# Side-chain substitutions in a nanobody against a DUF6881 protein

The target was the DUF6881 domain-containing protein of Zooshikella ghwensis.

Target sequence: MNYIKARWLHSDKDYPYLIYSEFSEDRYETRKVEVFYNNEYGFASEYKHTAKTRLGLAPIPSIQELQSNPEFEVGILTKEQFENIWITAINQ

Starting nanobody, numbered sequentially rather than by an antibody scheme: QVQLQESGGGLVQAGGSLRLSCAASGSFFSEFFVDWDRQAPGKQRELVATIDDPGRTNYADSVKGRFTISRDNAKNTVYLQMNSLKPEDTAVYYCNAYLQLGLYERDNYWGQGTQVTVSS

Modelled complex:
């Protein structure tokens, strides 16, 4: 499993400003957490999701491709770092 | 682009049934996650039921066992069968088609809504 954090640099309240993604070696998402400007958490997994958060249908682009987009600041996470945000999202 | 049209709302006595339809025009509707949401006067919009492209479903606790979401991709239509209706189910029901393409790319479409009124 691979884990990333993407900070999305925008001002639209209907879109998350933080996206945390867990994805497999084929680069398809298996869990996702989104943080919105009102500090509301969205989450998604195979069988459960909040209203505005879904697993993506396409594979996650390379880190280099994501970093080439000036709207994003992207970093790699550990499993433990992802689990901490996951637990926060599902217990909100 | 996708356009959604809800139908099947109306007035029904408590304990009755209604079937809502969300008919879609446009390409790729079979790949969209489709939700039924509802909003009662003075309340926040809430998720009622969802169906994904493989046909997996999820329901709000308040409607489990009473409501059933289904889809007919040949007709580009999603249904909400509502049984054992209660006055608390009174709301405008909205169809929402949502597609998350990747990490952040998304398409999101809403219908105009259909009124459901359940009398006691």
């Amino acid at each position: 499993m691979n884990y990333i954090k993407a900070r999305w640099l925008h001002s639209d309240k209907d879109y998350p400003y933080l996206i945390y993604s867990e994805f497999s070696e084929d680069r398809y998402e298996t869990r996702k957490v989104e943080v919105f400007y009102n500090n509301e958490y969205g989450f998604a997994s195979e069988y459960k999701h909040t209203a505005k958060t879904r697993l993506g249908l396409a594979p996650i682009p390379s880190i280099q491709e994501l970093q080439s987009n000036p709207e994003f600041e992207v970093g790699i996470l550990t499993k433990e770092q992802f689990e901490n945000i996951w637990i926060t999202a599902i217990n909100q | 682009q996708v356009q959604l049209q809800e139908s099947g709302g109306g007035l029904v006595q408590a304990g009755g049934s209604l079937r809502l339809s969300c008919a879609a025009s446009g390409s790729f509707f079979s790949e969209f996650f489709v939700d039924w949401d509802r909003q009662a006067p003075g309340k926040q919009r809430e998720l009622v039921a969802t169906i994904d492209d493989p046909g997996r479903t999820n329901y709000a606790d308040s409607v489990k066992g009473r409501f059933t979401i289904s889809r007919d991709n040949a007709k580009n239509t999603v249904y909400l069968q509502m049984n054992s209706l209660k006055p608390e189910d009174t709301a405008v029901y909205y169809c929402n088609a949502y597609l998350q393409l990747g990490l952040y790319e998304r398409d999101n479409y809403w219908g105009q809504g259909t009124q459901v009124t359940v009398s006691s």

All structures, and all verdicts on whether binding rose, fell or held steady, came from computation rather than measurement.

## 1. Y104S

Y104S, in the binder's CDR3, ranked lower than the starting design, the first reference. Neither could be placed reliably on the target, so contacts could not explain the cost of losing the aromatic ring.

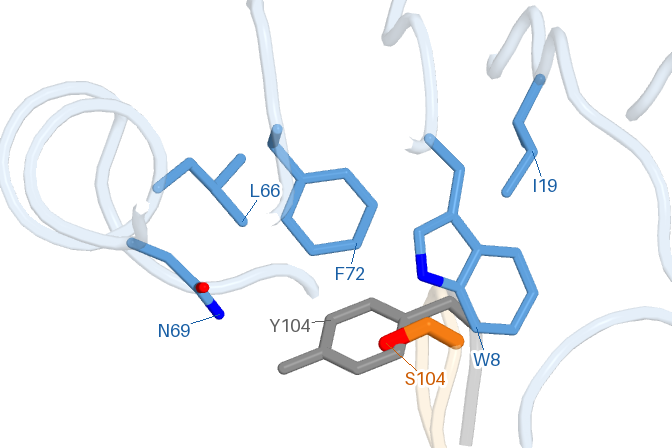
Y104S near target Trp8, Ile19 and Phe72, with the old side chain gray, the new one orange and target residues blue. Here and below, any dashes link polar atoms that lie close in one sampled model; the description keeps to bonds found in a majority of the models.

## 2. G102P

The predicted effect of G102P, also in CDR3, was negative. Proline restricts a backbone that glycine leaves flexible, but with both binding modes uncertain, the cause remained open.

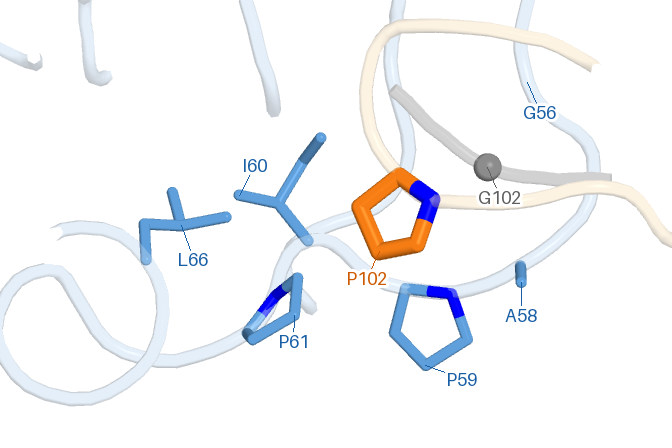
G102P near target Gly56, Ala58 and Pro59.

## 3. Y98W

Y98W in CDR3 made the nanobody far more likely to bind, by the model. A credible complex emerged, with the new tryptophan resting against target Lys52 and Arg54. Its broad indole ring probably suited the long hydrocarbon stems of these basic residues. This variant became the reference.

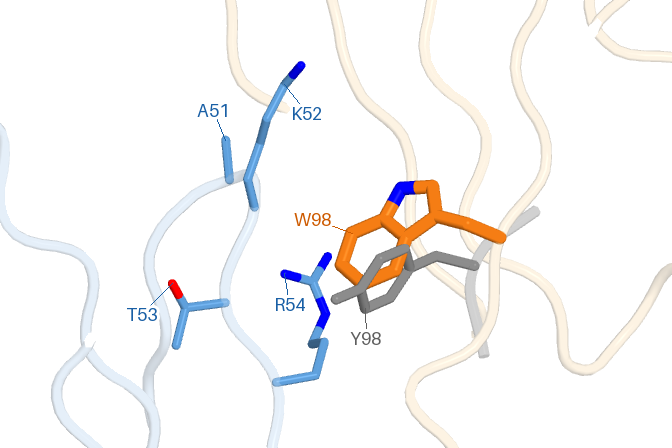
Y98W beside target Lys52, Thr53 and Arg54.

## 4. Q100I

Q100I in CDR3 ranked far lower. The glutamine had lain along target Arg54, Leu55 and Gly56, with a main-chain hydrogen bond to Leu57. With isoleucine the binding mode became uncertain, suggesting that a branched, nonpolar side chain fitted this stretch poorly.

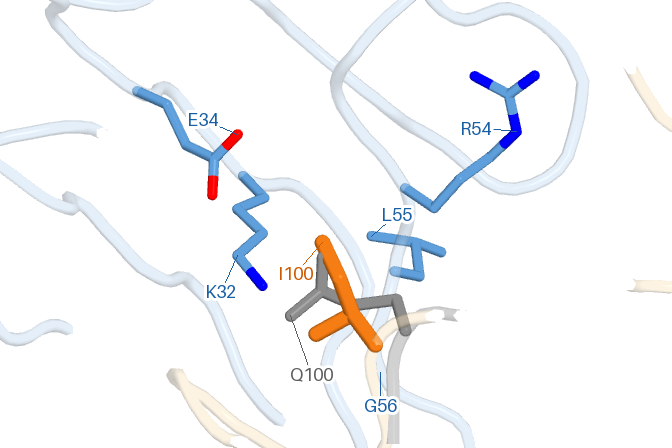
Q100I beside target Arg54, Leu55 and Gly56.

## 5. D52S

D52S in CDR2 was expected to reduce affinity. The aspartate had hydrogen-bonded to target His49, whereas the shorter serine only grazed His49 and Arg54. The salt bridge from binder Asp37 to target Lys52 also disappeared. Serine may have lacked the reach or charge to hold the histidine.

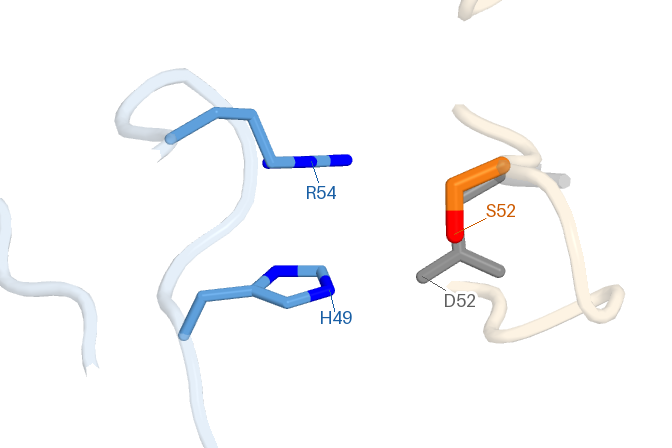
D52S near target His49 and Arg54.

## 6. R106W

For R106W in CDR3, the predicted effect was strongly negative. The arginine had leaned on target Tyr15, formed a salt bridge with Glu34 and hydrogen-bonded to the Lys52 backbone. Tryptophan offered bulk without positive charge, and no dependable complex remained.

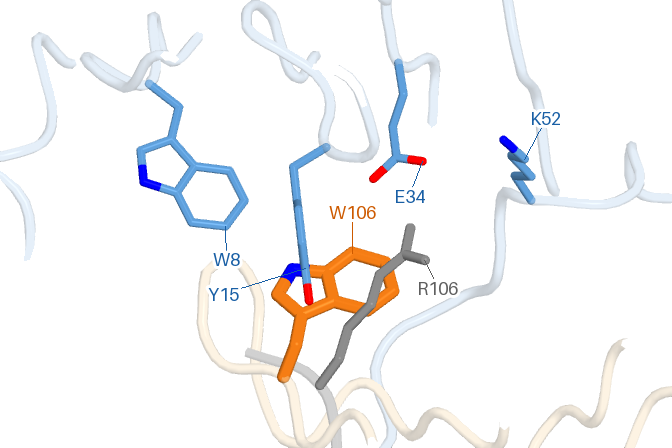
R106W among target Tyr15, Glu34 and Lys52.

## 7. N58Q

N58Q in CDR2 ranked higher. The asparagine had made no lasting contact, but glutamine hydrogen-bonded to both the backbone and the side chain of target His49. One extra methylene apparently brought the amide within reach. The new reference carried Y98W and N58Q.

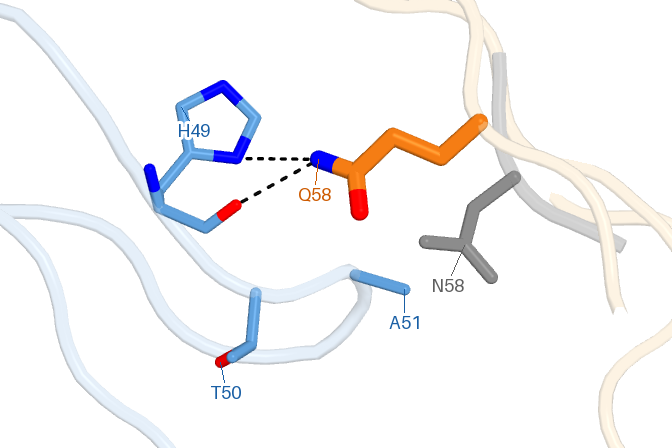
N58Q beside target His49, Thr50 and Ala51.

## 8. G102V

With G102V in CDR3, binding became much less likely, by the model. The glycine backbone had hydrogen-bonded to target Lys32, while the valine variant had no well-defined placement. The loop may have needed a conformation, or a close approach, that a side chain hindered.

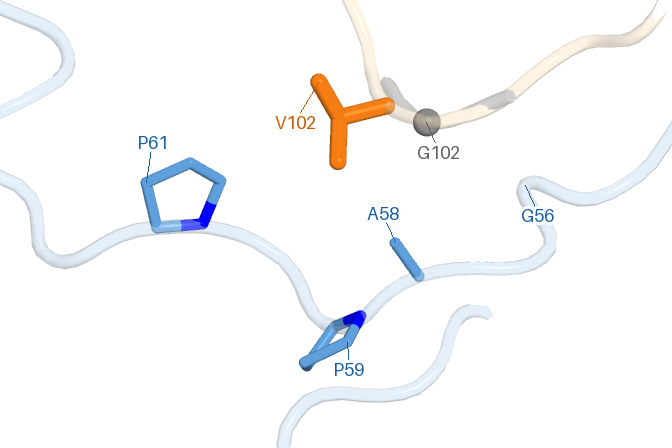
G102V near target Gly56, Ala58 and Pro59.

## 9. N96G

N96G, at the base of CDR3, was expected to reduce affinity sharply. The asparagine had only brushed target Lys52, and glycine made no persistent contact. Elsewhere, binder Asp37 and Arg45 lost their salt bridges to target Lys52 and Asp14, respectively, and binder Trp98 lost contact with target Thr53. Asn96 therefore seemed to support the surrounding binding surface.

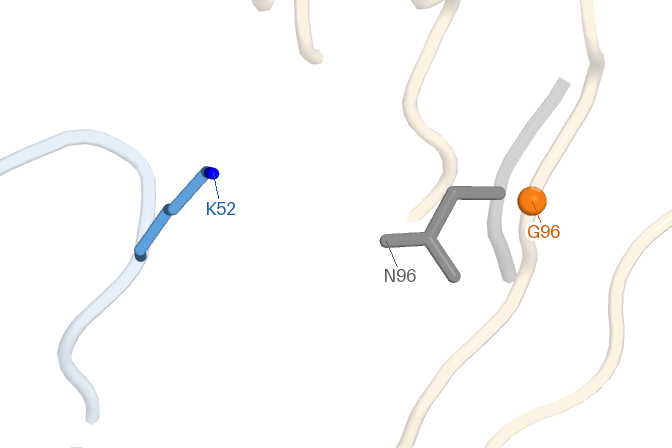
N96G near target Lys52.

## 10. F33L

F33L in CDR1 left the ranking essentially unchanged. Leucine, like phenylalanine, sat against target Arg54. Binder Leu47 gained contact with target Lys52, and binder Gln58 a hydrogen bond to the target's Ala51 backbone, while binder Trp98 lost contact with target Thr53. These shifts may have cancelled out, and the reference kept Phe33.

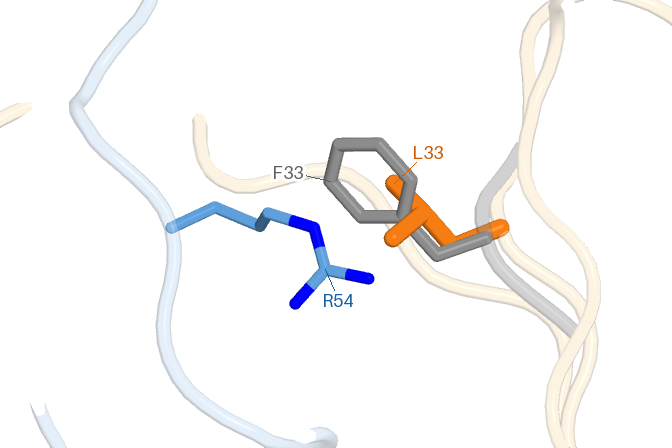
F33L beside target Arg54.

## 11. Y104R

Y104R in CDR3 ranked well below the reference. Arginine kept the tyrosine's contacts with target Trp8 and Phe72 and added a salt bridge to Glu71. Binder Thr50 and Arg56 also gained hydrogen bonds, to target Arg54 and the Glu46 backbone, respectively.

However, the backbones of binder Gly102 and Leu103 lost their hydrogen bonds to target Lys32, and binder Trp98 parted from target Thr53. Since serine had also fared worse here, an aromatic ring probably seated the loop better against this aromatic patch.

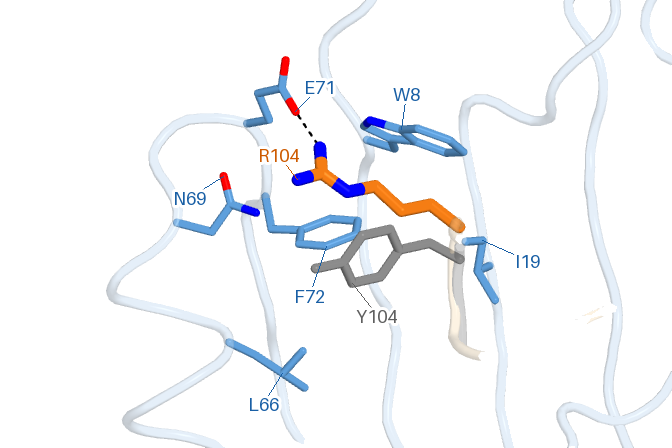
Y104R among target Trp8, Glu71 and Phe72.

## 12. D52L

A large drop in predicted affinity followed D52L in CDR2. Leucine touched target His49 but could not replace the aspartate's hydrogen bond. Binder Gln58 also lost its bond to that histidine's side chain, and binder Arg45 its salt bridge to target Asp14. A new contact between binder Leu99 and target Leu57 did not compensate. Together with D52S, this suggested that the carboxylate mattered.

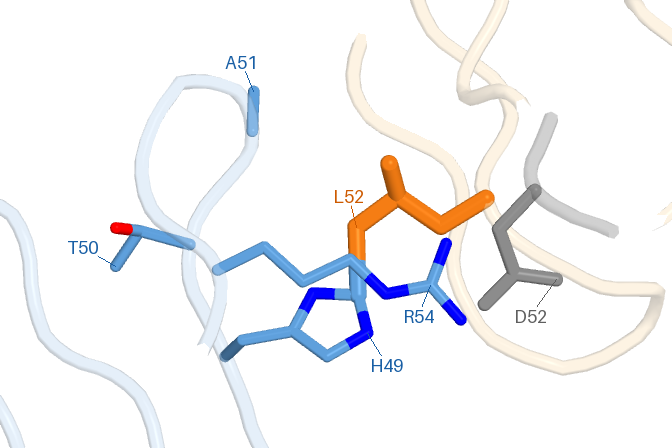
D52L near target His49, Ala51 and Arg54.

## 13. F33Y

F33Y in CDR1 was expected to enhance affinity. Both rings lay against target Arg54, so the contacts did not explain the gain. Because leucine had been neutral, the benefit may have come from tyrosine's polar hydroxyl, although no new hydrogen bond appeared. F33Y joined Y98W and N58Q in the reference.

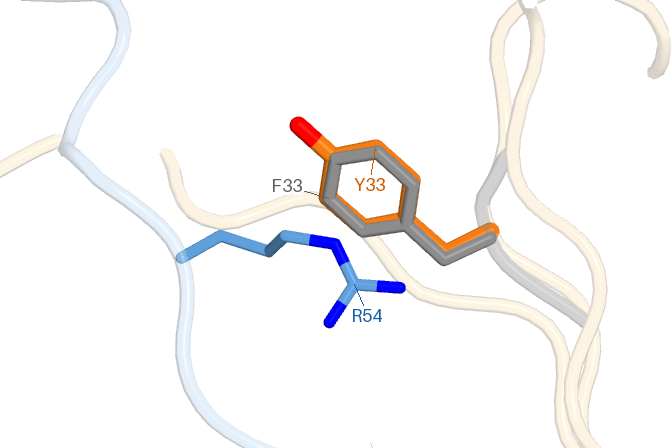
F33Y beside target Arg54.

## 14. E105P

E105P in CDR3 left the nanobody far less likely to bind, by the model. The glutamate had no stable target partner, yet with proline the complex could no longer be modelled with confidence. Proline may have distorted the backbone between binder Tyr104 and Arg106, both of which engaged the target.

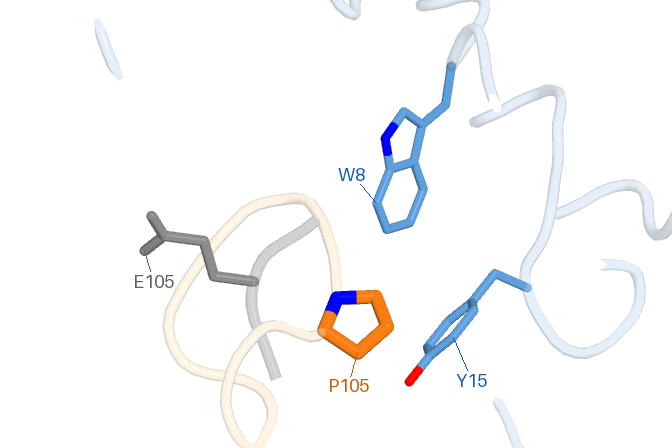
E105P near target Trp8 and Tyr15.

## 15. G102P

Made this time in the current reference, G102P in CDR3 had a strongly negative predicted effect. Glycine's backbone hydrogen bond to target Lys32 gave way to an uncertain binding mode. As with valine, the likely cause was too little room or backbone freedom.

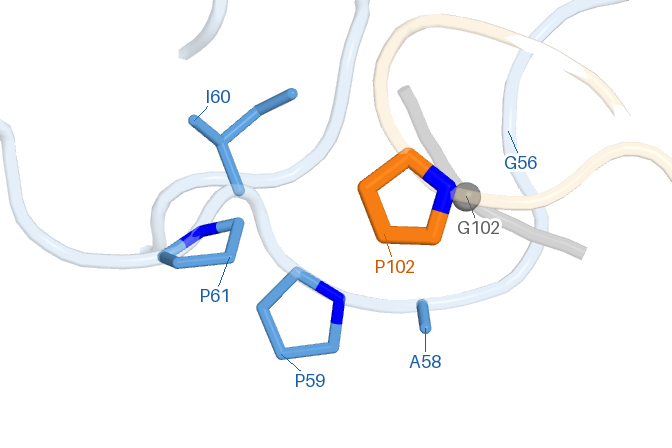
G102P near target Gly56, Ala58 and Ile60.

## 16. D53P

D53P in CDR2 ranked much lower. Neither residue made sustained contact with the target, although binder Trp98 lost its contact with target Thr53. That hardly explained so large a drop. Proline may have reshaped the loop next to binder Asp52.

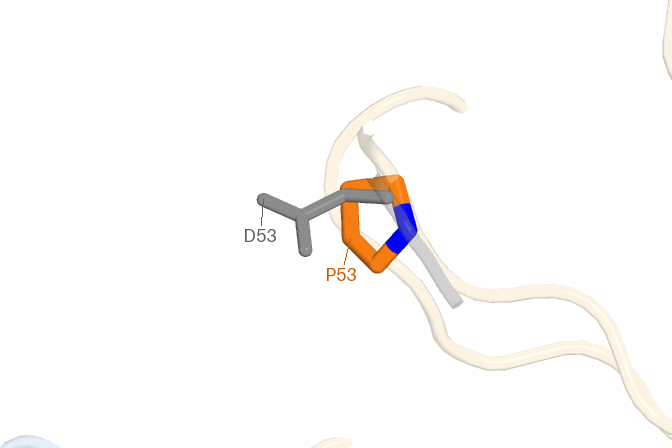
D53P, with no target residue close enough to be drawn.

## 17. E31L

The predicted effect of E31L in CDR1 was negative. Neither glutamate nor leucine engaged the target consistently, so the contacts offered no explanation. Exposing a hydrophobic side chain to water was one possible cost.

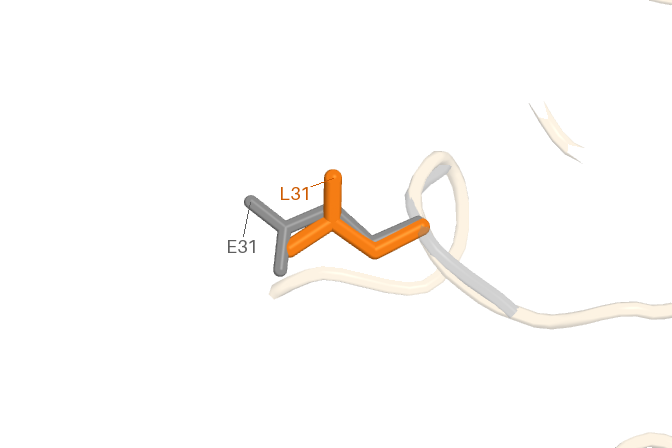
E31L, with no target residue near enough to be shown.

## The final design and what the target wants

The best design combined F33Y, N58Q and Y98W. It ranked far above the start, and its interface was predicted with moderate confidence.

Final sequence: QVQLQESGGGLVQAGGSLRLSCAASGSFFSEFYVDWDRQAPGKQRELVATIDDPGRTQYADSVKGRFTISRDNAKNTVYLQMNSLKPEDTAVYYCNAWLQLGLYERDNYWGQGTQVTVSS

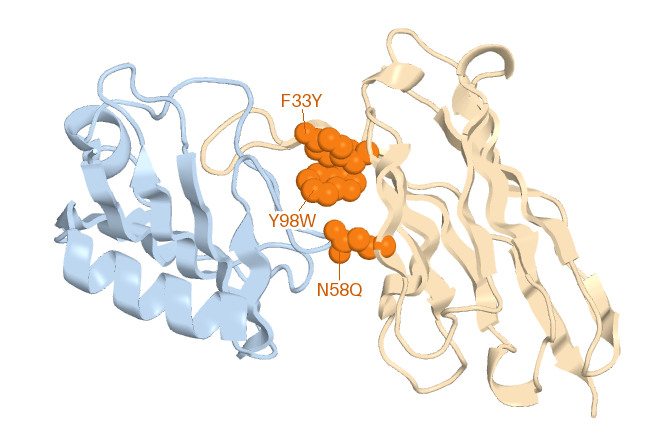
The final complex, with the target pale blue, the binder pale orange and the side chains that differ from the start as orange spheres.

The predictions favored aromatic side chains around the target's basic loop, with binder Trp98 against Lys52, Thr53 and Arg54, and binder Tyr33 against Arg54. Target His49 was best served by polar partners of sufficient reach, namely binder Asp52 and Gln58.

CDR3 carried much of the remaining interface. The model preferred binder Gln100 along target Arg54 to Leu57, glycine at binder position 102, aromatic Tyr104 against target Trp8 and Phe72, and positively charged Arg106 opposite target Glu34.

Other modelled contacts were never tested by substitution. Binder Leu101 hydrogen-bonded through its backbone to target Leu57 and Ala58, and binder Leu103 met the hydrophobic patch of target Ile4, Ile19, Ile60 and Leu66. Binder Asp35 and Asp37 formed salt bridges with target Lys52, as did binder Arg45 with target Asp14.

The predictions argued against proline at binder positions 53, 102 and 105, glycine at 96, and hydrophobic replacements at 31, 52, 100 and 106. They also disfavored gaining a salt bridge at the expense of the CDR3 backbone's hydrogen bonds to target Lys32.